# Reading an antibody interface with YqzH

Target, the uncharacterized protein YqzH from Bacillus subtilis: MEKFVEKMLGQALRQYGRNVAIDPLSPYEKQSLKAALQERRNEEPDEDLHAHIEDIIYDYVTNQGLFS

Starting antibody Fv, numbered sequentially along each chain: VH: QVQLVESGGGVVRPGRSLRLSCAASGFTIGDYLINWVRQAPGKGLEWVAYITPNRGYYYYRDSVKGRFTISRDDSKNTLYLQMNSLRTEDTAVYYCARNDKVTVPSGDRFTAIAVWGLGTTVTVSS VL: DIVMTQSPLSLSVTPGEPASISCRSSQSLVKRKGYSVLDWYLQKPGHSPQLLIYLASERFSGVPDRFSGSGSGTEYTLKISRVEAEDVGVYYCMQNYKPPWTFGQGTKLEIK

The predicted pose of the binder on its target:
Amino acid sequence: MEKFVEKMLGQALRQYGRNVAIDPLSPYEKQSLKAALQERRNEEPDEDLHAHIEDIIYDYVTNQGLFS
Amino acid sequence: QVQLVESGGGVVRPGRSLRLSCAASGFTIGDYLINWVRQAPGKGLEWVAYITPNRGYYYYRDSVKGRFTISRDDSKNTLYLQMNSLRTEDTAVYYCARNDKVTVPSGDRFTAIAVWGLGTTVTVSS
Amino acid sequence: DIVMTQSPLSLSVTPGEPASISCRSSQSLVKRKGYSVLDWYLQKPGHSPQLLIYLASERFSGVPDRFSGSGSGTEYTLKISRVEAEDVGVYYCMQNYKPPWTFGQGTKLEIK
């Protein structure tokens, strides 16, 4: 598990009003976001990691794309 | 039938506050992404903020961050926009607008703003 | 923020003639799997906006087939094959690719 990835996920979520220091990601959330990140990195390996994380968090909070 | 009805607009001086309401009928407001969109007199549309279904994640345009608060009361099926420290440039008709799921052959989930209220007018002037 | 730029800003059309409205984004609106996340709206005089086109080219329910959308990447077009009197209003493109969501400045369509 990459700790700096978890920090980046938390920073992205803060834009949407979630502070993971007070409301931590559950194990299920971590697993789901990690799986989505790996899929995006496989699909577009040249894209910046930060861009993937922003895209994943946007899809996650808006209930679009990968998360159901 | 699905309906959004905005209220709470009025005429106020700069620096004052107003609270807008958007009453939803025909659907559960917490199941949808709901927006505030505004339109200054004679001007174009400007997105203000949204609140997402369920947990209620939110996002604001920069010009209103720290002054406006979007919120939802699921027991009243109502969306709110608390507007503090109002400025003359906040003068507009404010629309409440719901995103709907749109048809996508792949099965991926996309939405678009599809249901609009009639708007409520906010005028900020000396 | 993604800037949406429409042209022309105003257009005057004889009934029955075609119309074309362009929208350019400051960055690509293409999501994974190739979807262009660009919507078109019409605001008729005195009314709330209404959705016409979503995902660049898909007509929303109830929208006449004289309306069509095309484009990808940063350049998009709305076409009306034969303008009718009821098509008068202001047309907006909008991206919901990422927040803050942004509209173009609008294109006013008038009848000559």
């Amino acid at each position: 598990m990459e700790k700096f990835v978890e920090k980046m996920l938390g920073q992205a979520l803060r834009q949407y009003g979630r502070n993971v220091a007070i409301d931590p990601l559950s194990p299920y959330e971590k697993q789901s976001l990690k799986a989505a990140l790996q899929e995006r990195r496989n699909e577009e390996p040249d894209e910046d990691l930060h861009a993937h994380i922003e895209d994943i968090i946007y899809d996650y909070v808006t209930n679009q794309g990968l998360f159901s | 039938q699905v309906q959004l009805v905005e209220s709470g607009g009025g005429v106020v001086r700069p620096g004052r506050s107003l609270r807008l309401s958007c009453a939803a009928s025909g659907f559960t407001i917490g199941d949808y992404l709901i927006n505030w969109v505004r339109q200054a007199p004679g001007k174009g549309l400007e997105w203000v903020a949204y609140i997402t279904p369920n947990r209620g994640y939110y996002y604001y345009r920069d010009s209103v961050k720290g002054r406006f608060t979007i919120s939802r009361d699921d027991s009243k099926n109502t969306l709110y926009l608390q507007m503090n420290s109002l400025r003359t440039e906040d003068t507009a008709v404010y629309y409440c607008a719901r995103n709907d799921k749109v048809t996508v052959p792949s099965g991926d989930r996309f939405t678009a703003i599809a249901v609009w209220g009639l708007g409520t007018t906010v005028t900020v002037s000396s | 923020d993604i800037v949406m730029t429409q042209s022309p800003l105003s257009l005057s059309v004889t009934p029955g003639e075609p119309a074309s409205i362009s929208c350019r984004s400051s960055q690509s609106l293409v999501k994974r799997k190739g979807y262009s996340v660009l919507d078109w709206y019409l605001q008729k005089p005195g009314h709330s906006p209404q959705l016409l086109i979503y995902l660049a080219s898909e007509r929303f329910s109830g929208v006449p087939d004289r309306f069509s959308g095309s484009g990808s990447g940063t350049e998009y077009t709305l076409k009306i094959s034969r303008v009718e009197a009821e098509d008068v209003g202001v047309y907006y493109c909008m991206q919901n690719y990422k927040p803050p969501w942004t509209f173009g400045q609008g294109t006013k369509l008038e009848i000559k």

All structures and binding changes here are computed predictions, not measurements.

## Heavy-chain CDR2 and accompanying edits

Q: How would aspartate in place of heavy-chain Arg55 change the interaction with the target?

A: It is predicted to weaken it greatly. Arg55 forms salt bridges with target Asp23 and Glu29, despite lying near the target's positive Arg18. Aspartate plausibly repels those acids, but the variant cannot be placed reliably on the target. The starting design remains the parent.

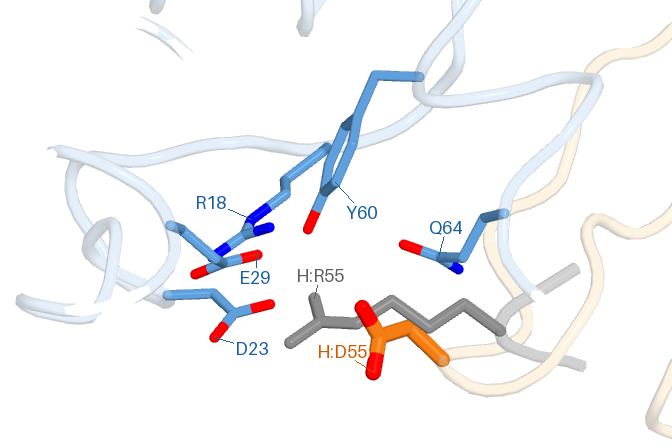
Aspartate in place of heavy-chain Arg55, with the old side chain gray, the new one orange, and target residues including Arg18, Asp23 and Glu29 blue. The close-ups each come from a single predicted structure, whose polar contacts are dashed; only those that persist from model to model count as bonds in the text.

Q: Might a variant with phenylalanine in place of heavy-chain Tyr57, isoleucine in place of heavy-chain Thr111 and arginine in place of light-chain Lys98 bind more poorly?

A: No; predicted binding is similar, and the parent stays. Phe57 loses the hydrogen bond to target Arg18 and trades target Leu13 for Tyr60. Ile111 engages target Gln64, while Arg98 stays peripheral and two light-chain salt bridges disappear. Gains and losses may cancel.

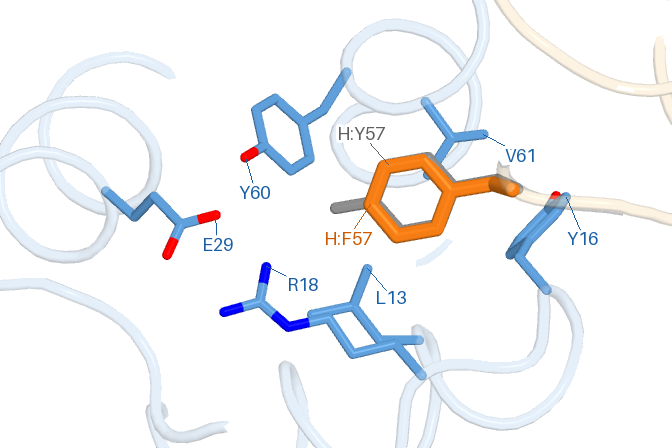
Phenylalanine in place of heavy-chain Tyr57, among target Leu13, Tyr16, Arg18, Tyr60 and Val61.

Q: Which word fits binding with methionine in place of heavy-chain Tyr50 and asparagine in place of heavy-chain Tyr59: stronger or weaker?

A: Weaker, by prediction, so both are dropped. Met50 settles against target Tyr16, but Asn59 loses contact with target Gln15 and the antibody shifts. Removing two aromatic rings may disturb the fit, though neither edit can be blamed alone.

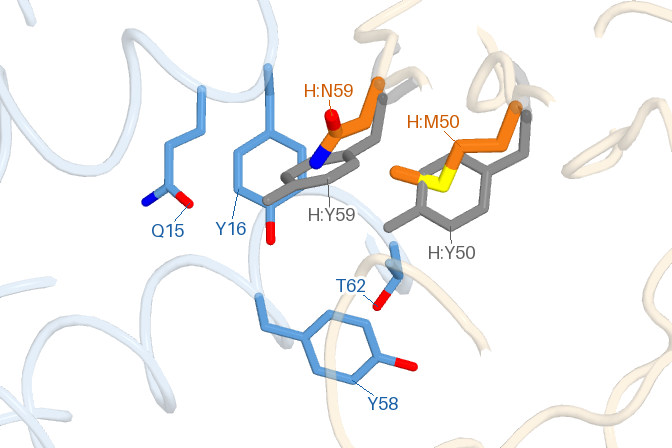
Methionine and asparagine in place of heavy-chain Tyr50 and Tyr59, near target Gln15 and Tyr16.

## Around target residues 63 to 66

Q: What is the call on methionine in place of heavy-chain Ile34 and serine in place of heavy-chain Asp108: keep, cut or indifferent?

A: Keep; predicted binding improves, and this variant becomes the parent. Neither original residue steadily touches the target, nor does Met34. In CDR3, Ser108 grazes target Gly65 and Leu66, and heavy-chain Thr111 now rests against target Gln64. The loop may sit better, through either edit or both.

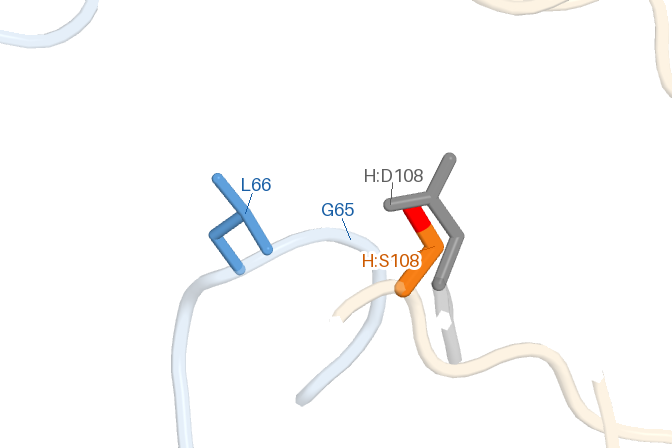
Serine in place of heavy-chain Asp108, beside target Gly65 and Leu66.

Q: Relative to the parent, is binding tighter or looser with aspartate in place of heavy-chain Pro53, lysine in place of heavy-chain Asn54 and tyrosine in place of light-chain Phe60?

A: Tighter, as modelled, and all three carry forward. Asp53 adds a hydrogen bond to target Asn63, while the other two positions make no lasting contact. Heavy-chain Arg55 leaves target Arg18 and Asp23 and bonds to the backbone of target Tyr60 and Val61. Removing the rigid proline may permit this rearrangement.

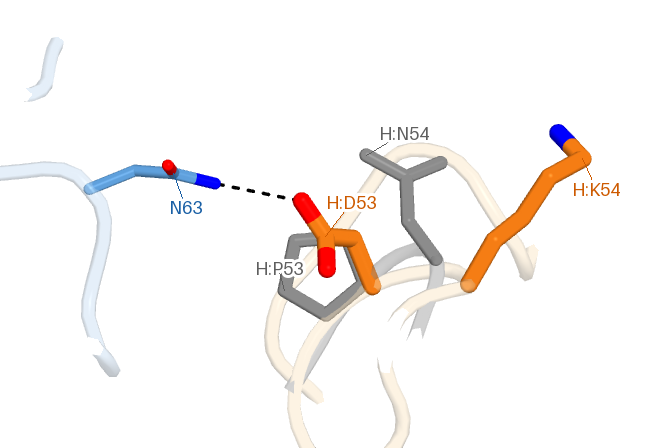
Aspartate and lysine in place of heavy-chain Pro53 and Asn54, with target Asn63.

Q: Does phenylalanine in place of heavy-chain Ala112 strengthen or weaken the complex?

A: It is predicted to do neither, and the parent stays. Neither side chain engages the target. Heavy-chain Arg109 gains contacts with target Gln64 and Leu66, without evident benefit.

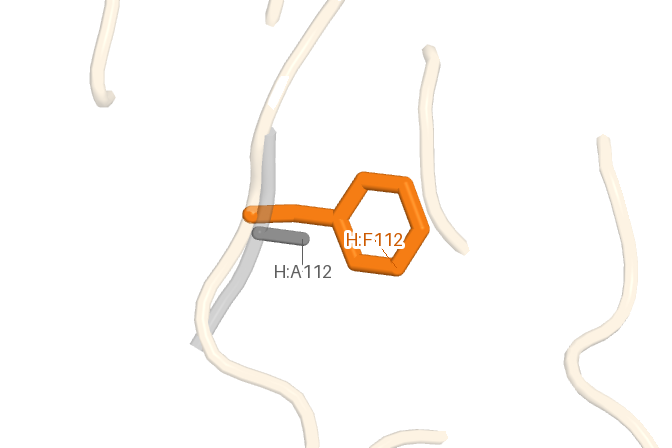
Phenylalanine in place of heavy-chain Ala112, with no target residue close enough to show.

## Charged and aromatic contacts of both chains

Q: How would glutamate in place of Arg55, phenylalanine in place of Tyr57 and glutamine in place of Lys101, all heavy-chain edits, change the interaction?

A: They are expected to weaken it and are dropped. Glu55 loses arginine's hydrogen bonds to target Tyr60, Val61 and Asn63. Phe57 keeps its packing but loses the bond to target Arg18, while Gln101 gains one to the target's Asn63 backbone. Glutamate is a likely cause, since its side chain cannot donate hydrogen bonds to backbone carbonyls.

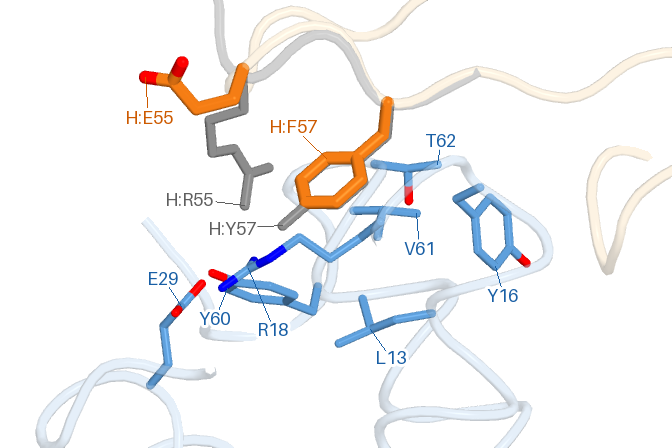
Glutamate and phenylalanine in place of heavy-chain Arg55 and Tyr57, near target Arg18, Tyr60 and Val61.

Q: Might binding be poorer with isoleucine in place of heavy-chain Tyr59, histidine in place of heavy-chain Lys101 and valine in place of light-chain Pro99?

A: Yes, slightly poorer binding is expected, so the parent stays. Ile59 retains contact with target Gln15 and Tyr16, and His101 leans on target Asn63. Val99 keeps target Tyr58 but loses target Tyr16, which may explain the small cost.

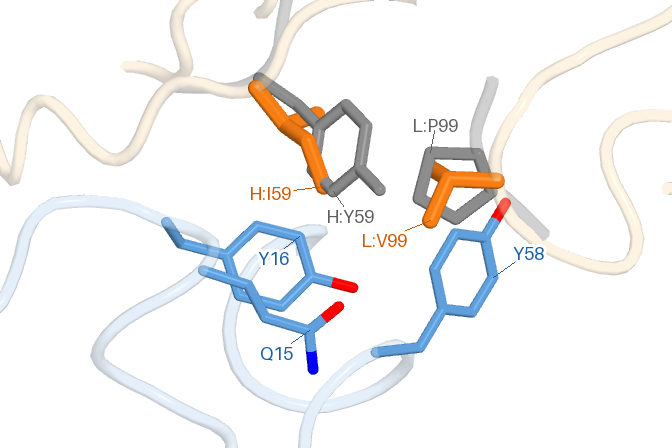
Isoleucine in place of heavy-chain Tyr59 and valine in place of light-chain Pro99, with target Gln15, Tyr16 and Tyr58.

Q: Is binding stronger or weaker with the heavy-chain edits aspartate in place of Lys54, threonine in place of Lys101 and asparagine in place of Thr111?

A: Neither; it is computed to be about equal, and the parent stays. Asp54 and Thr101 make no stable contact. Asn111 exchanges threonine's hold on target Gln64 for a bond to the target's Thr62 backbone. Heavy-chain Arg109 also swaps a bond to target Gly65 for one to Asn63, suggesting an even trade.

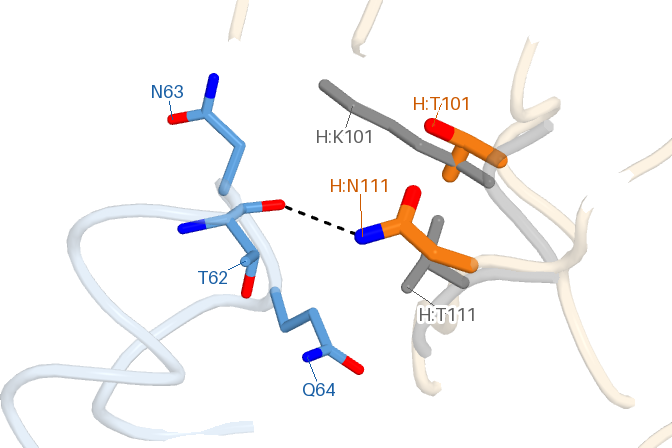
Threonine and asparagine in place of heavy-chain Lys101 and Thr111, near target Thr62, Asn63 and Gln64.

Q: Keep, cut or indifferent: leucine in place of heavy-chain Tyr59 with glutamate in place of light-chain Arg32?

A: Cut; predicted binding worsens. Leu59 preserves contact with target Gln15 and Tyr16. Glu32 gains a salt bridge to target Arg40, but gives up one to target Asp59 and lies near target Asp55, which loses its bridge to light-chain Lys31. This acidic patch seems to prefer positive partners, although leucine may share the blame.

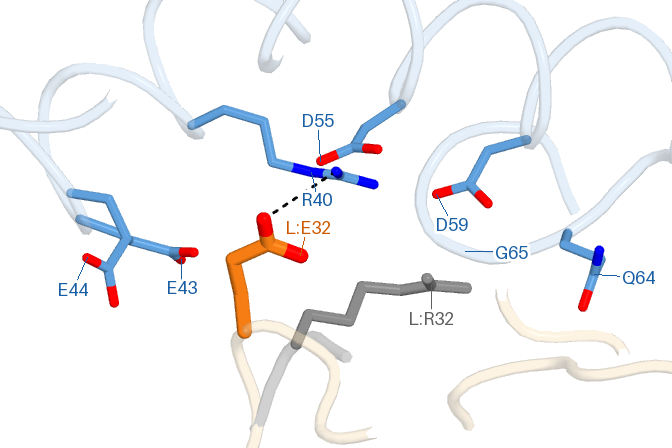
Glutamate in place of light-chain Arg32, near target Arg40, Asp55 and Asp59.

## Heavy-chain CDR3 and the target's tail

Q: Relative to the parent, is the variant with threonine in place of heavy-chain Lys101 a tighter or looser binder?

A: Slightly tighter, by prediction, and it becomes the parent. Lys101 only brushes target Asn63, and threonine has no steady contact. The benefit may be indirect, since heavy-chain Arg109 gains a bond to the target's Asn63 backbone and packing against Gln64.

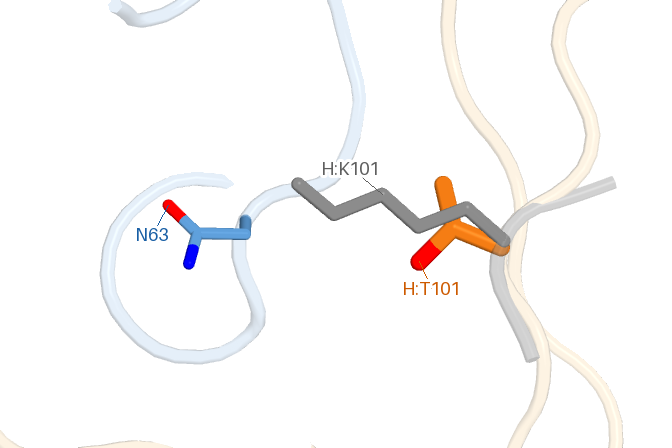
Threonine in place of heavy-chain Lys101, near target Asn63.

Q: Does isoleucine in place of heavy-chain Thr111 strengthen or weaken the complex?

A: Neither, as modelled, so threonine stays. Isoleucine loses the backbone hydrogen bond to target Gln64 but lies against both that residue and target Thr62. Added nonpolar contact may offset the lost bond.

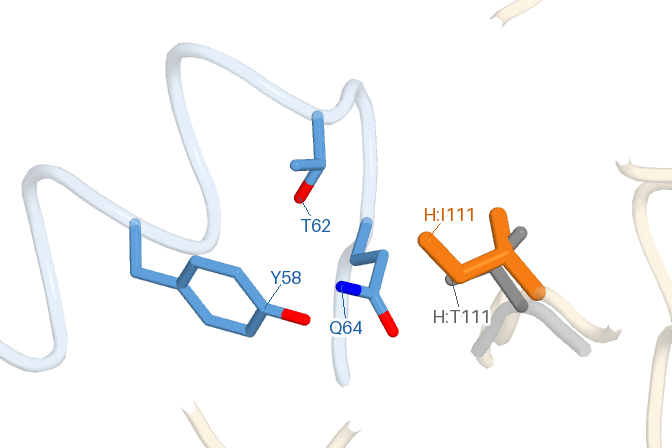
Isoleucine in place of heavy-chain Thr111, beside target Thr62 and Gln64.

Q: How would tyrosine in place of heavy-chain Arg109, phenylalanine in place of heavy-chain Thr111 and histidine in place of light-chain Tyr97 change the interaction?

A: They are predicted to weaken it and are dropped. Arg109 bonds to the backbone of target Asn63, Gly65 and Phe67, whereas Tyr109 merely skims the tail. Phe111 touches target Thr62 and Gln64 but loses its hydrogen bond, and His97 remains marginal. Two new rings in one loop may fit poorly together.

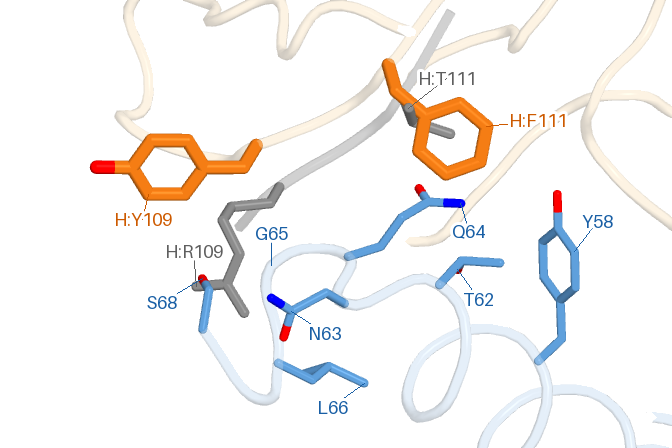
Tyrosine and phenylalanine in place of heavy-chain Arg109 and Thr111, along target Thr62 to Leu66.

Q: Might the variant with tyrosine in place of heavy-chain Ala112 bind more poorly?

A: No; similar binding is expected, and alanine stays. Like alanine and phenylalanine, tyrosine finds no steady target partner here, so its bulk apparently adds nothing.

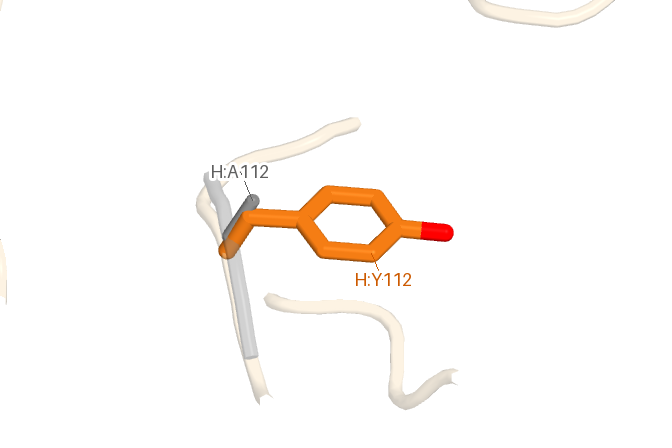
Tyrosine in place of heavy-chain Ala112, with no target residue near enough to draw.

Q: Which word fits binding with only tyrosine in place of heavy-chain Arg109: stronger or weaker?

A: Neither; predicted binding is about equal, and arginine stays. Tyrosine loses the bonds to target Asn63 and Phe67, but keeps the backbone pairing with target Gly65 and rests on Ser68. The earlier three-edit loss therefore seems to require one or both companion edits.

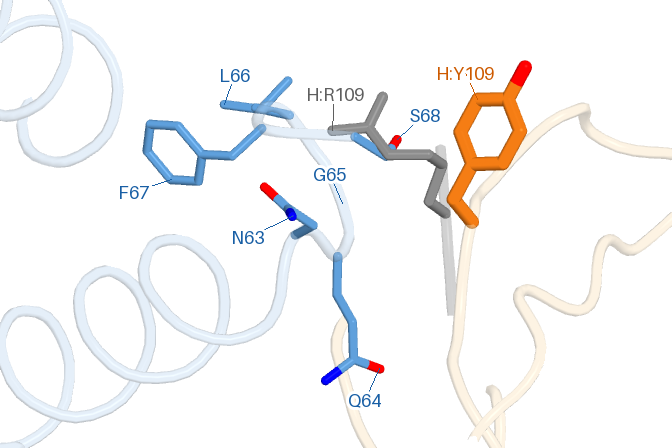
Tyrosine in place of heavy-chain Arg109, along target Asn63 to Ser68.

## Heavy-chain CDR2 around target Tyr16

Q: What is the call on valine in place of heavy-chain Tyr57 and leucine in place of heavy-chain Tyr58: keep, cut or indifferent?

A: Cut; predicted binding is far worse. Val57 touches target Gly17 and Arg18, but loses target Leu13, Tyr16 and Val61 and the Arg18 hydrogen bond. Leu58 loses the backbone pairing with target Tyr16, and the antibody shifts. The rings probably anchor this loop, though their separate contributions are unknown.

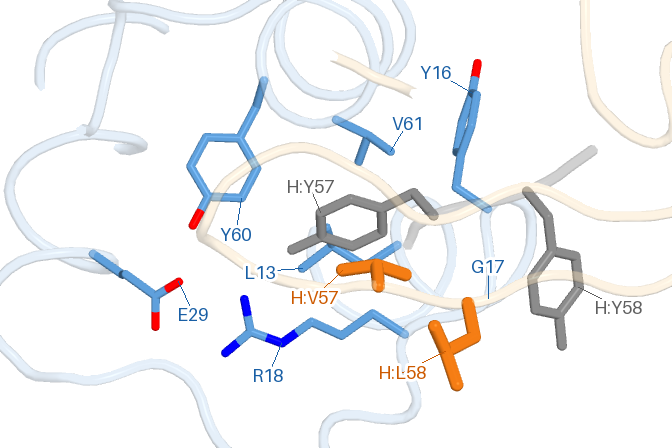
Valine and leucine in place of heavy-chain Tyr57 and Tyr58, near target Leu13, Tyr16, Gly17, Arg18 and Val61.

## The whole interface

The best design carries heavy-chain Met34, Asp53, Lys54, Thr101 and Ser108, plus light-chain Tyr60. It is predicted to bind far better than the start, with a confidently modelled interface.

Its sequence: VH: QVQLVESGGGVVRPGRSLRLSCAASGFTIGDYLMNWVRQAPGKGLEWVAYITDKRGYYYYRDSVKGRFTISRDDSKNTLYLQMNSLRTEDTAVYYCARNDTVTVPSGSRFTAIAVWGLGTTVTVSS VL: DIVMTQSPLSLSVTPGEPASISCRSSQSLVKRKGYSVLDWYLQKPGHSPQLLIYLASERYSGVPDRFSGSGSGTEYTLKISRVEAEDVGVYYCMQNYKPPWTFGQGTKLEIK

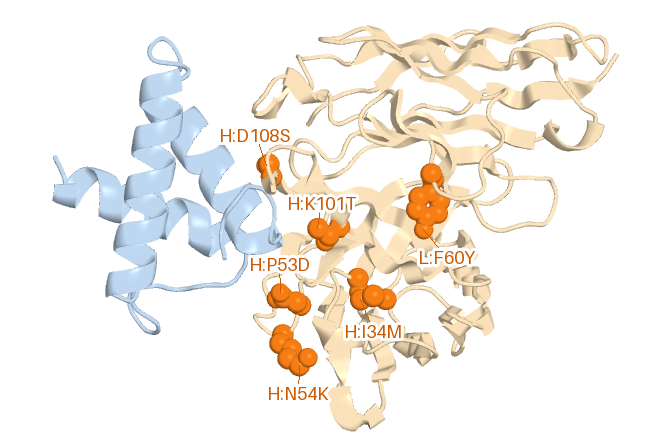
The final complex, with the target pale blue, the binder pale orange and side chains that differ from the start as orange spheres.

The predictions favor aromatic side chains at heavy-chain 57 to 59, around target Tyr16, and arginine at heavy-chain 55 to donate hydrogen bonds to the target backbone. They also favor positive light-chain residues 31 and 32 facing target Asp55 and Asp59. Light-chain Asn96, Pro99 and Trp101 supply hydrogen bonds and packing around target Tyr58.

Along the target's tail, the preferred design has small polar residues at heavy-chain 101 and 108. Heavy-chain 109 accepts arginine or tyrosine, 111 accepts threonine or isoleucine, and rings at 112 bring no predicted gain. The predictions argue against an acid at heavy-chain 55 and, from combined edits only, against an acid at light-chain 32, paired rings at heavy-chain 109 and 111, and removing pairs of heavy-chain CDR2 tyrosines.